Designing a nanobody against a Sphingomonas DUF6894 protein

How can a nanobody grip a surface that mixes glycines and small polar residues with hydrophobic side chains and charges of both signs? That is the problem posed by a site made of strand, loop and helix on the DUF6894 domain-containing protein from Sphingomonas. Burying nonpolar surface tends to help binding, but polar groups taken out of water need new partners. All structures and outcomes here are computed predictions, untested by experiment.

Target sequence: MPRFDIHIDDGELTGSGVGCTFPDMDAAVAATVHAASLKAEERALCGHRAQRLVCEVLEHGTKNRRHFDVVLRASIP

Starting nanobody: QVQLVESGGGLVQAGGSLRLSCAASESLSSFSNIGWFRQAPGPEREFVATIDIISDFTYYRNSVKGRFTISRDNAKNTVYLQMNNMKPEDTAVYYCAAGRNPPYQYAGLYQYWGQGTQVTVSS

The two are predicted to dock like this:
Amino acid sequence: MPRFDIHIDDGELTGSGVGCTFPDMDAAVAATVHAASLKAEERALCGHRAQRLVCEVLEHGTKNRRHFDVVLRASIP
Amino acid sequence: QVQLVESGGGLVQAGGSLRLSCAASESLSSFSNIGWFRQAPGPEREFVATIDIISDFTYYRNSVKGRFTISRDNAKNTVYLQMNNMKPEDTAVYYCAAGRNPPYQYAGLYQYWGQGTQVTVSS
Repeated sequence: MPRFDIHIDDGELTGSGVGCTFPDMDAAVAATVHAASLKAEERALCGHRAQRLVCEVLEHGTKNRRHFDVVLRASIP
Repeated sequence: QVQLVESGGGLVQAGGSLRLSCAASESLSSFSNIGWFRQAPGPEREFVATIDIISDFTYYRNSVKGRFTISRDNAKNTVYLQMNNMKPEDTAVYYCAAGRNPPYQYAGLYQYWGQGTQVTVSS
């Protein structure tokens, strides 16, 4: 199975998974969205109500990459 | 009883390098996260870097990303922080910390702490 590097940047911290194994790019992206969502939930519990997590997934041995945002916004009346 | 012992601190010139070590008294697999916080003059310990023992994800404060590298040696129950291209603002007491729960950036949620090692970067 191909290997990927994953980076999730919340503006203050960058989390990275180096050499993670997934069946394909779509699976790697889905796992990245999941990890970013968990990080966003933890930050929301600590008072962050608007977040933009900048994500990147790079496939080893290729030029294939995905760059996207995971955004969380809580609107509390 | 968990013990964390830091070593490798000292004085370094700006642009220089230091490597910190944190020796744990038990297997690293007993933690979910282990890594480094630092405290300069001021009220709070600042997150520097951690490694998630299960997923092998590494987390860095953005101001040190690309300059600092966290790594581990499971056989020695030791975590390392390689600090390159050091700057005066990196001057702080560096603490090793370990926990069994996320979140990774919040010092108050880590259960185990070392005594700290002073790092001083002169300009």

Residues are numbered sequentially along each chain, without an antibody numbering scheme. Every change is in the binder, and each round is compared with the parent sequence, the best design up to that point.

1. What happens with F57Q in the binding loop CDR2 and P103L in CDR3? The variant ranks worse, so the starting design remains the parent sequence. An aromatic ring becomes a polar amide, and a rigid proline becomes a more flexible leucine. Neither design is placed reliably on the target, so contacts cannot explain the difference.

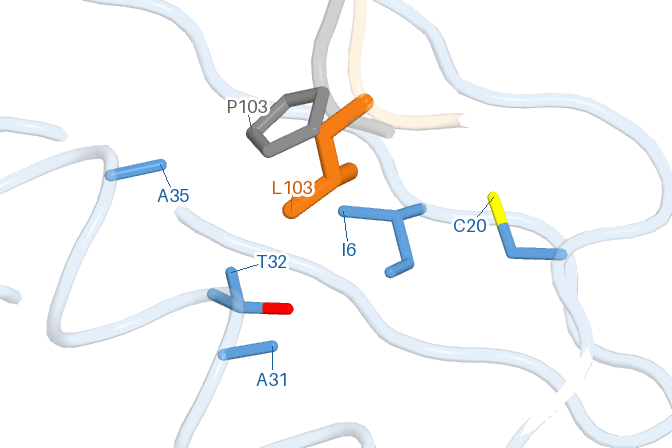
P103L is shown near target I6, C20 and A35, with the old binder laid onto the new pose, the old side chain gray, the new one orange and target residues blue. Dashes in these pictures mark polar contacts in a single prediction; the text goes by what most predictions agree on, which may be fewer bonds.

2. How does the binder fare with Y59K in CDR2 and P103R in CDR3? It is predicted to bind worse, and both changes are dropped. Each adds a long, positively charged side chain, but the binding geometry remains too uncertain to say what either meets.

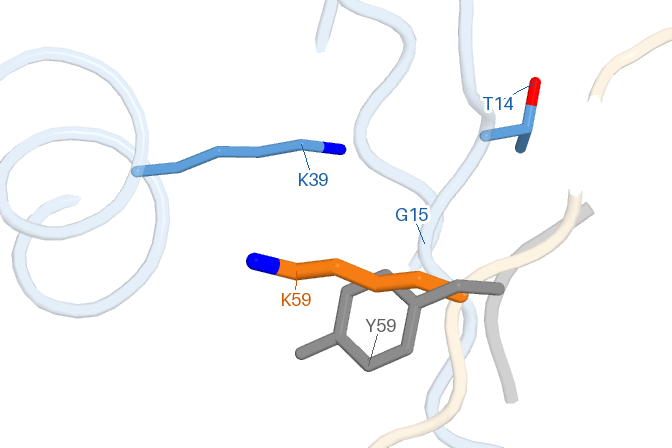
Y59K is shown with target T14, G15 and K39.

3. What follows from putting asparagine in both loops, as Y59N and P102N? The result is inferior by the score, and the parent sequence stays. Small amides replace an aromatic ring and a backbone constraint, again without a dependable pose to interpret.

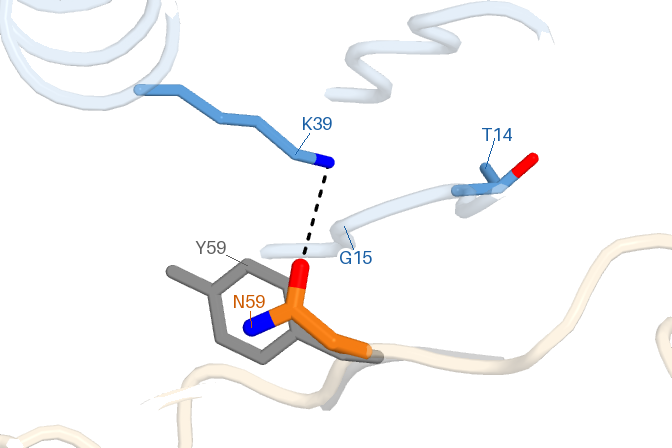
Y59N appears beside target T14, G15 and K39.

4. Where does D56G in CDR2, paired with P103K, leave the design? It ranks far better and becomes the parent sequence. The binder now has a well-defined pose, although its G56 only grazes target S16 on a strand, and its K103 only grazes target E42 on a helix. Such slight contacts hardly explain the gain. Removing an acid or freeing the backbone may let CDR2 settle against the strand, but the effects of the two changes cannot be separated.

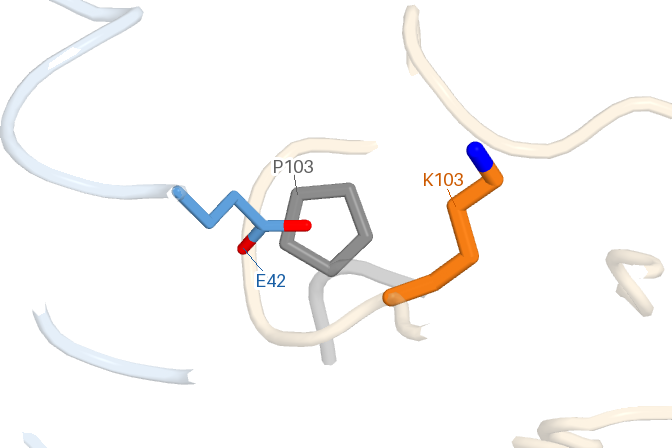
P103K is shown with target E42.

5. What do T58V in CDR2 and K103A do together? They are predicted to improve binding, and both are carried forward. Binder V58 keeps the backbone-to-backbone hydrogen bond with target S16, giving up the one made by threonine's hydroxyl. A103, like the lysine, only brushes target E42, so a positive charge there seems dispensable. Elsewhere, the backbone of binder Y106 gains a hydrogen bond to E42, while binder N62 loses one to the backbone of target E12 and binder P102 stops packing against target L38. Valine's preference for strand geometry may contribute.

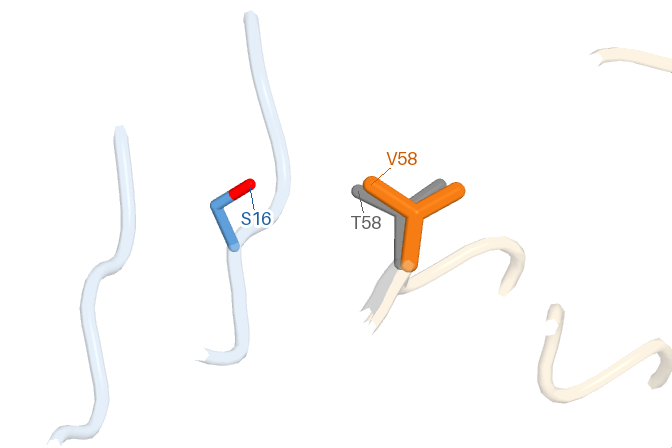
T58V is shown with target S16.

6. How do Y59P and the CDR3 change Y104V compare with the parent sequence? The pair ranks far worse and is discarded. Binder Y59 rests against target G15 in the parent, and binder Y104 lies across L38, K39 and E42 of the target helix, with its backbone hydrogen-bonded to E42. The variant has no reliable pose. Valine probably covers too little of the helix, and proline may distort CDR2.

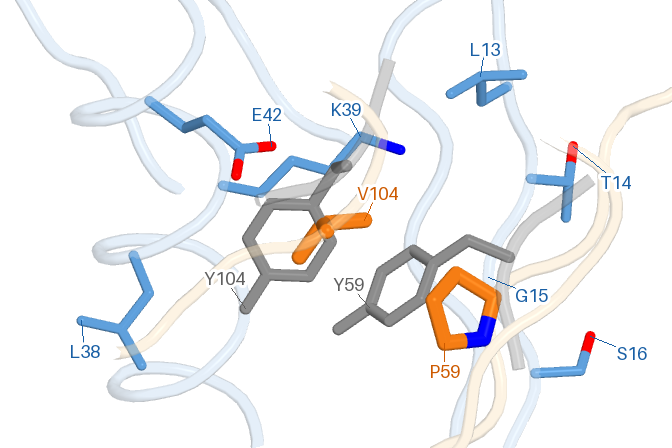
Y104V and Y59P are shown with target L13 to S16, L38, K39 and E42.

7. What is the effect of F57Y with L109I in CDR3? Predicted binding is far worse, so neither is kept. In the parent, binder F57 nestles among target I6, S16, G17, C20 and A35, and binder L109 leans on target E42. Both changes are chemically modest, yet the variant cannot be placed with confidence. An added hydroxyl may suit the ring's largely nonpolar surroundings poorly, or isoleucine's branching may disturb CDR3.

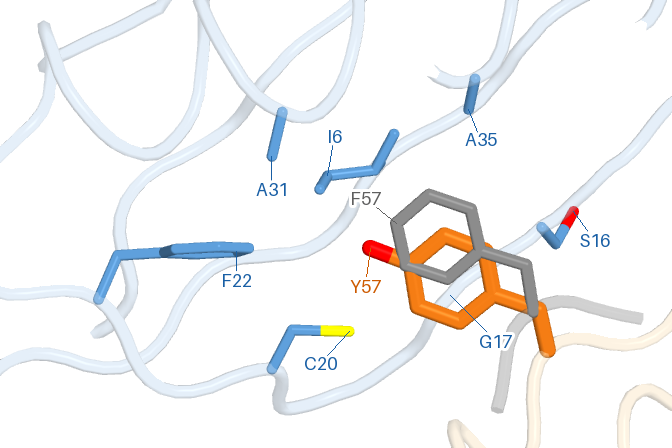
F57Y appears among target I6, S16, G17, C20 and A35.

8. What comes of combining Y59R and A103H? The variant is far inferior by the score and is set aside. The parent's contacts, from binder Y59 to target G15 and faintly from binder A103 to target E42, give way to an uncertain pose. A flexible, charged arginine may be a poor substitute for a ring lying over glycine, though histidine could also contribute.

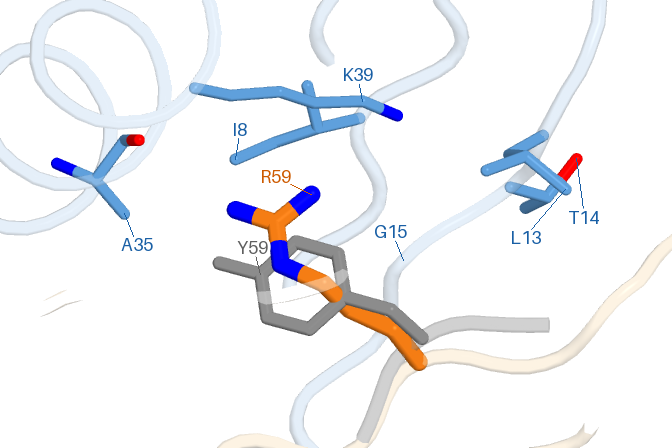
Y59R is shown with target I8, L13, G15 and K39.

9. How does the design respond to V58S and the CDR3 change Q105Y? It ranks far worse, leaving the parent sequence in place. Binder S58 retains the backbone pairing with target S16. Y105 still packs against target L13 and bonds through its backbone to target E42, but glutamine's hydrogen bonds to target E12 and K39 vanish. Binder Y59 gains contact with K39. Losing the amide that links the target's loop and helix is a plausible cost, as is serine's weaker strand preference.

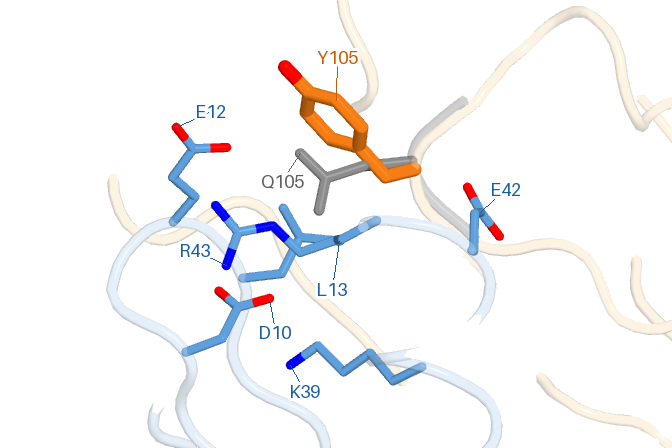
Q105Y is shown with target E12, L13, K39 and E42.

10. What if V58T restores the threonine while Y104G is introduced? The pair is predicted to impair binding greatly and is dropped. With no trustworthy pose, neither the bond from binder position 58 to target S16 nor the helix contacts of position 104 can be traced. Threonine is compatible with a defined pose in round 4, so suspicion falls mainly on losing the Y104 ring.

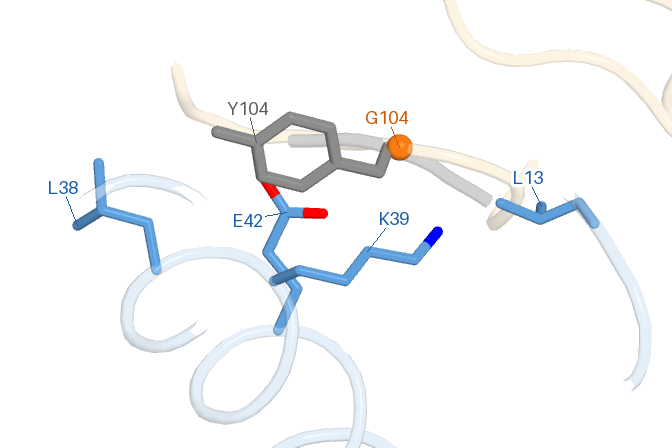
Y104G appears with target L13, L38, K39 and E42.

11. How does CDR2 take F57K together with Y59P? The design ranks far worse, and the parent sequence stands. Both rings that lie along target G15 to G17 are removed, and the binder's placement becomes uncertain. Lysine would bring a charge near the hydrophobic I6 and A35 of the target, which is probably costly, whatever the proline does.

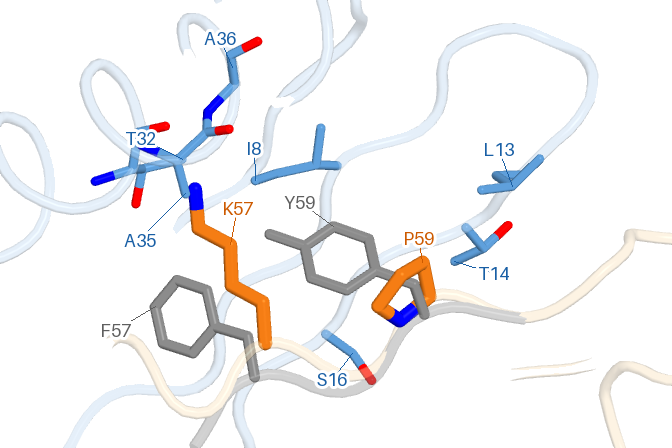
F57K and Y59P are shown near target I8, L13, S16 and A35, with the variant laid onto the earlier design's pose.

12. What results from the neighbouring changes A103R and Y104N? The variant is predicted to bind worse and is not retained. Binder R103 forms a salt bridge with target E41 and packs against E42, which alanine only skims. N104 keeps its backbone bond to E42 but loses tyrosine's packing across the helix. Binder Q105 gains contact with E42 and loses its bond to target E12, while binder F57 parts from target C20 and A35. The new salt bridge apparently cannot repay these losses.

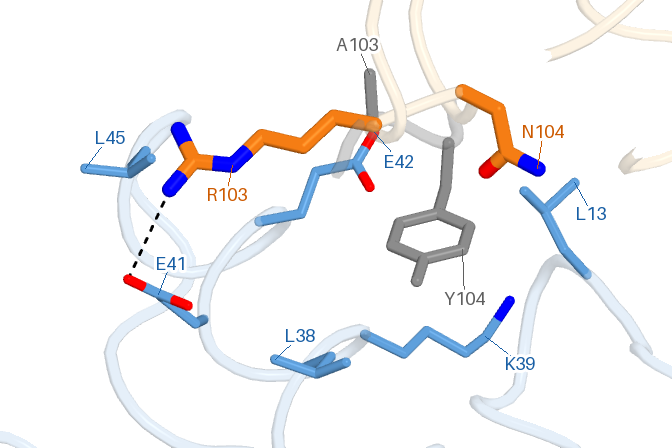
Y104N and A103R are shown with target L38, K39, E41 and E42.

13. Where do A103Y and Y106K, both in CDR3, place the design? It is far inferior by the score, so both are discarded. Binder Y103 reaches target E42 and L45. K106 keeps the backbone bond to E42 and contact with target C46, but lacks tyrosine's packing against E42. Binder Y104 also comes away from target L38 and E42, and binder Q105 trades its bond to target E12 for one to the K39 backbone, plus contact with E42. The loop seems to sit less favorably on the helix despite its new contacts.

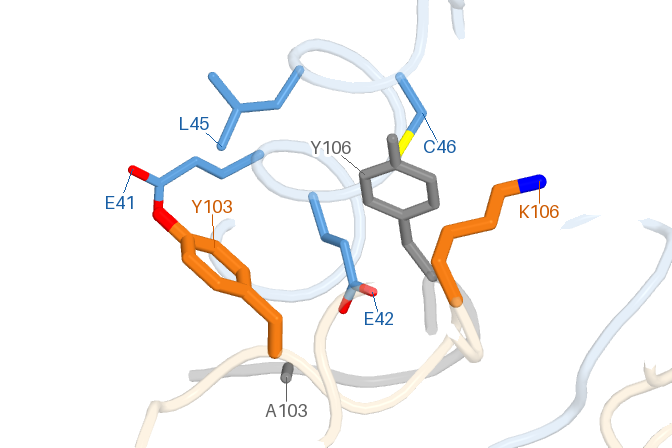
Y106K and A103Y are shown with target E41, E42, L45 and C46.

14. What does Y59P do alongside Y106H? The combination ranks far worse and is dropped. In the parent, binder Y59 covers target G15 and binder Y106 covers target E42 and C46, whereas the variant has no dependable pose. Histidine's smaller, more polar ring may fit less well. Every variant carrying Y59P so far fares badly, which casts doubt on proline without isolating its effect.

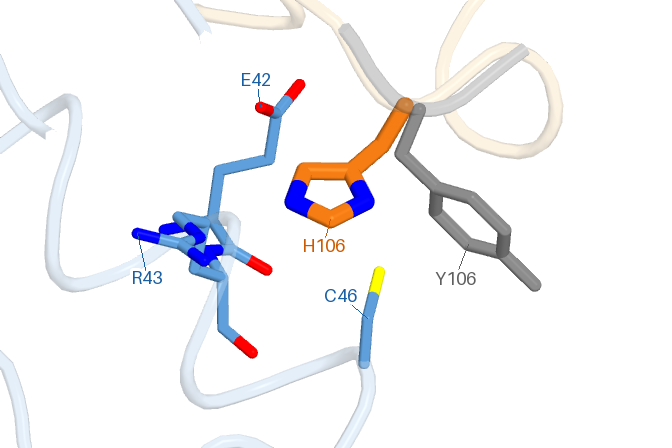
Y106H is shown near target E42, R43 and C46, with the variant laid onto the earlier design's pose.

15. How do Y59W and P102K affect the design? It is predicted to bind better and becomes the parent sequence. Where tyrosine rests only on target G15, binder W59 spreads over target I8, L13, T14, G15 and K39. Binder F57 shifts its contacts from target C20 and A35 to I8 and G15. K102, like the proline, scarcely reaches target L38. The larger ring spanning strand and helix is the likelier source of the gain, though it is not tested alone.

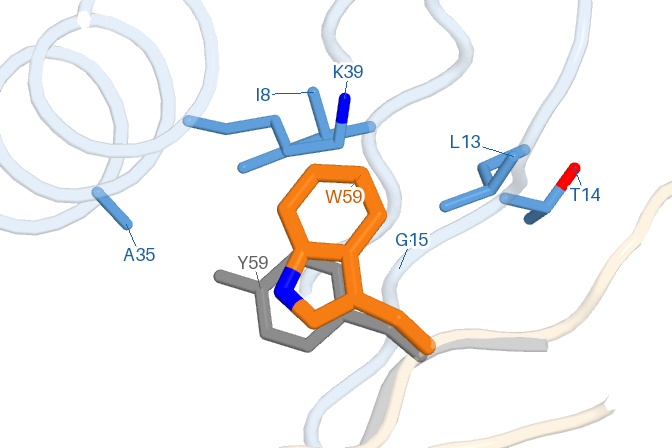
Y59W appears among target I8, L13, T14, G15 and K39.

16. What happens when F57S accompanies K102M? The variant ranks far worse, and the parent sequence is kept. Binder F57 packs against target I6, I8 and G15 to G17, while serine makes no lasting contact. Binder W59 also loses touch with target L13. M102 stays at the fringe of target L38, just as lysine does, so the missing phenyl ring is the more probable cause.

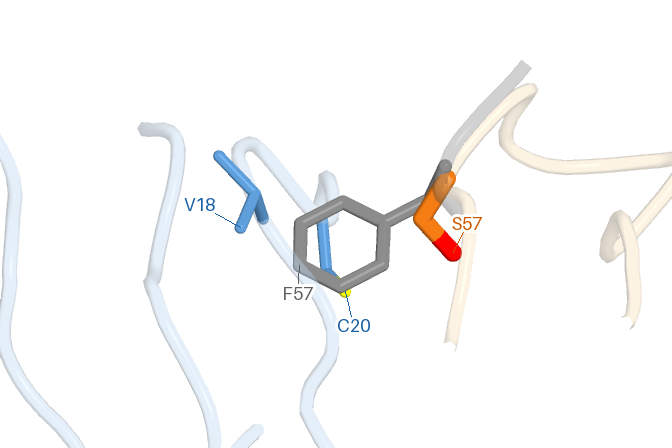
F57S is shown near target V18 and C20, with the old binder laid onto the new pose.

The best design overall comes from round 15. It carries D56G, T58V, Y59W, P102K and P103A, ranks far better than the start and has a confidently predicted interface.

Final nanobody: QVQLVESGGGLVQAGGSLRLSCAASESLSSFSNIGWFRQAPGPEREFVATIDIISGFVWYRNSVKGRFTISRDNAKNTVYLQMNNMKPEDTAVYYCAAGRNKAYQYAGLYQYWGQGTQVTVSS

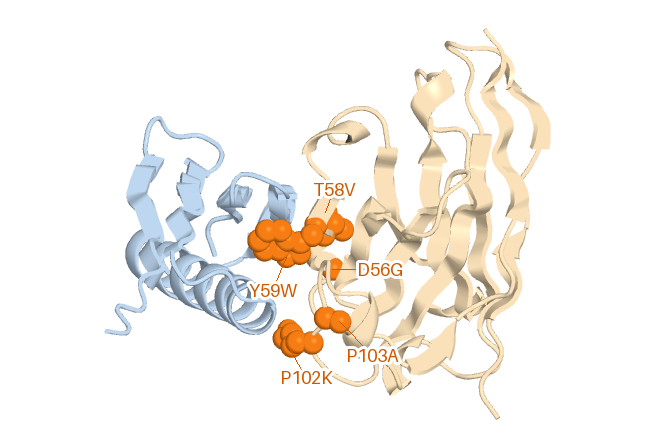
The whole final complex is shown with the target pale blue, the binder pale orange and the side chains that differ from the start as orange spheres.

What does this target want from a binder? Along its strand, the predictions favor backbone pairing flanked by aromatic rings. Binder V58 and Y60 pair with target S16 and T14, while phenylalanine at binder position 57 and tryptophan at 59 cover the target's glycines and nearby I6, I8 and L13. The binder's framework contributes too: F47 meets target L13, K65 meets target T14, and N62 hydrogen-bonds with target D9, G11, E12 and T14.

Along the helix, the predictions favor tyrosines at binder positions 104 and 106, which join L109 around target E42, and a glutamine at 105 to link target E12 and K39. The best design has small residues at binder positions 56 and 103, which, like 102, make little direct contact.

The predictions argue against replacing the interface rings with small or charged residues, putting proline at 59, or gaining contacts at 103 at the expense of a neighbouring tyrosine. Even the conservative pair F57Y and L109I is disfavored. Because every round changes two residues, each preference for a single position remains an inference.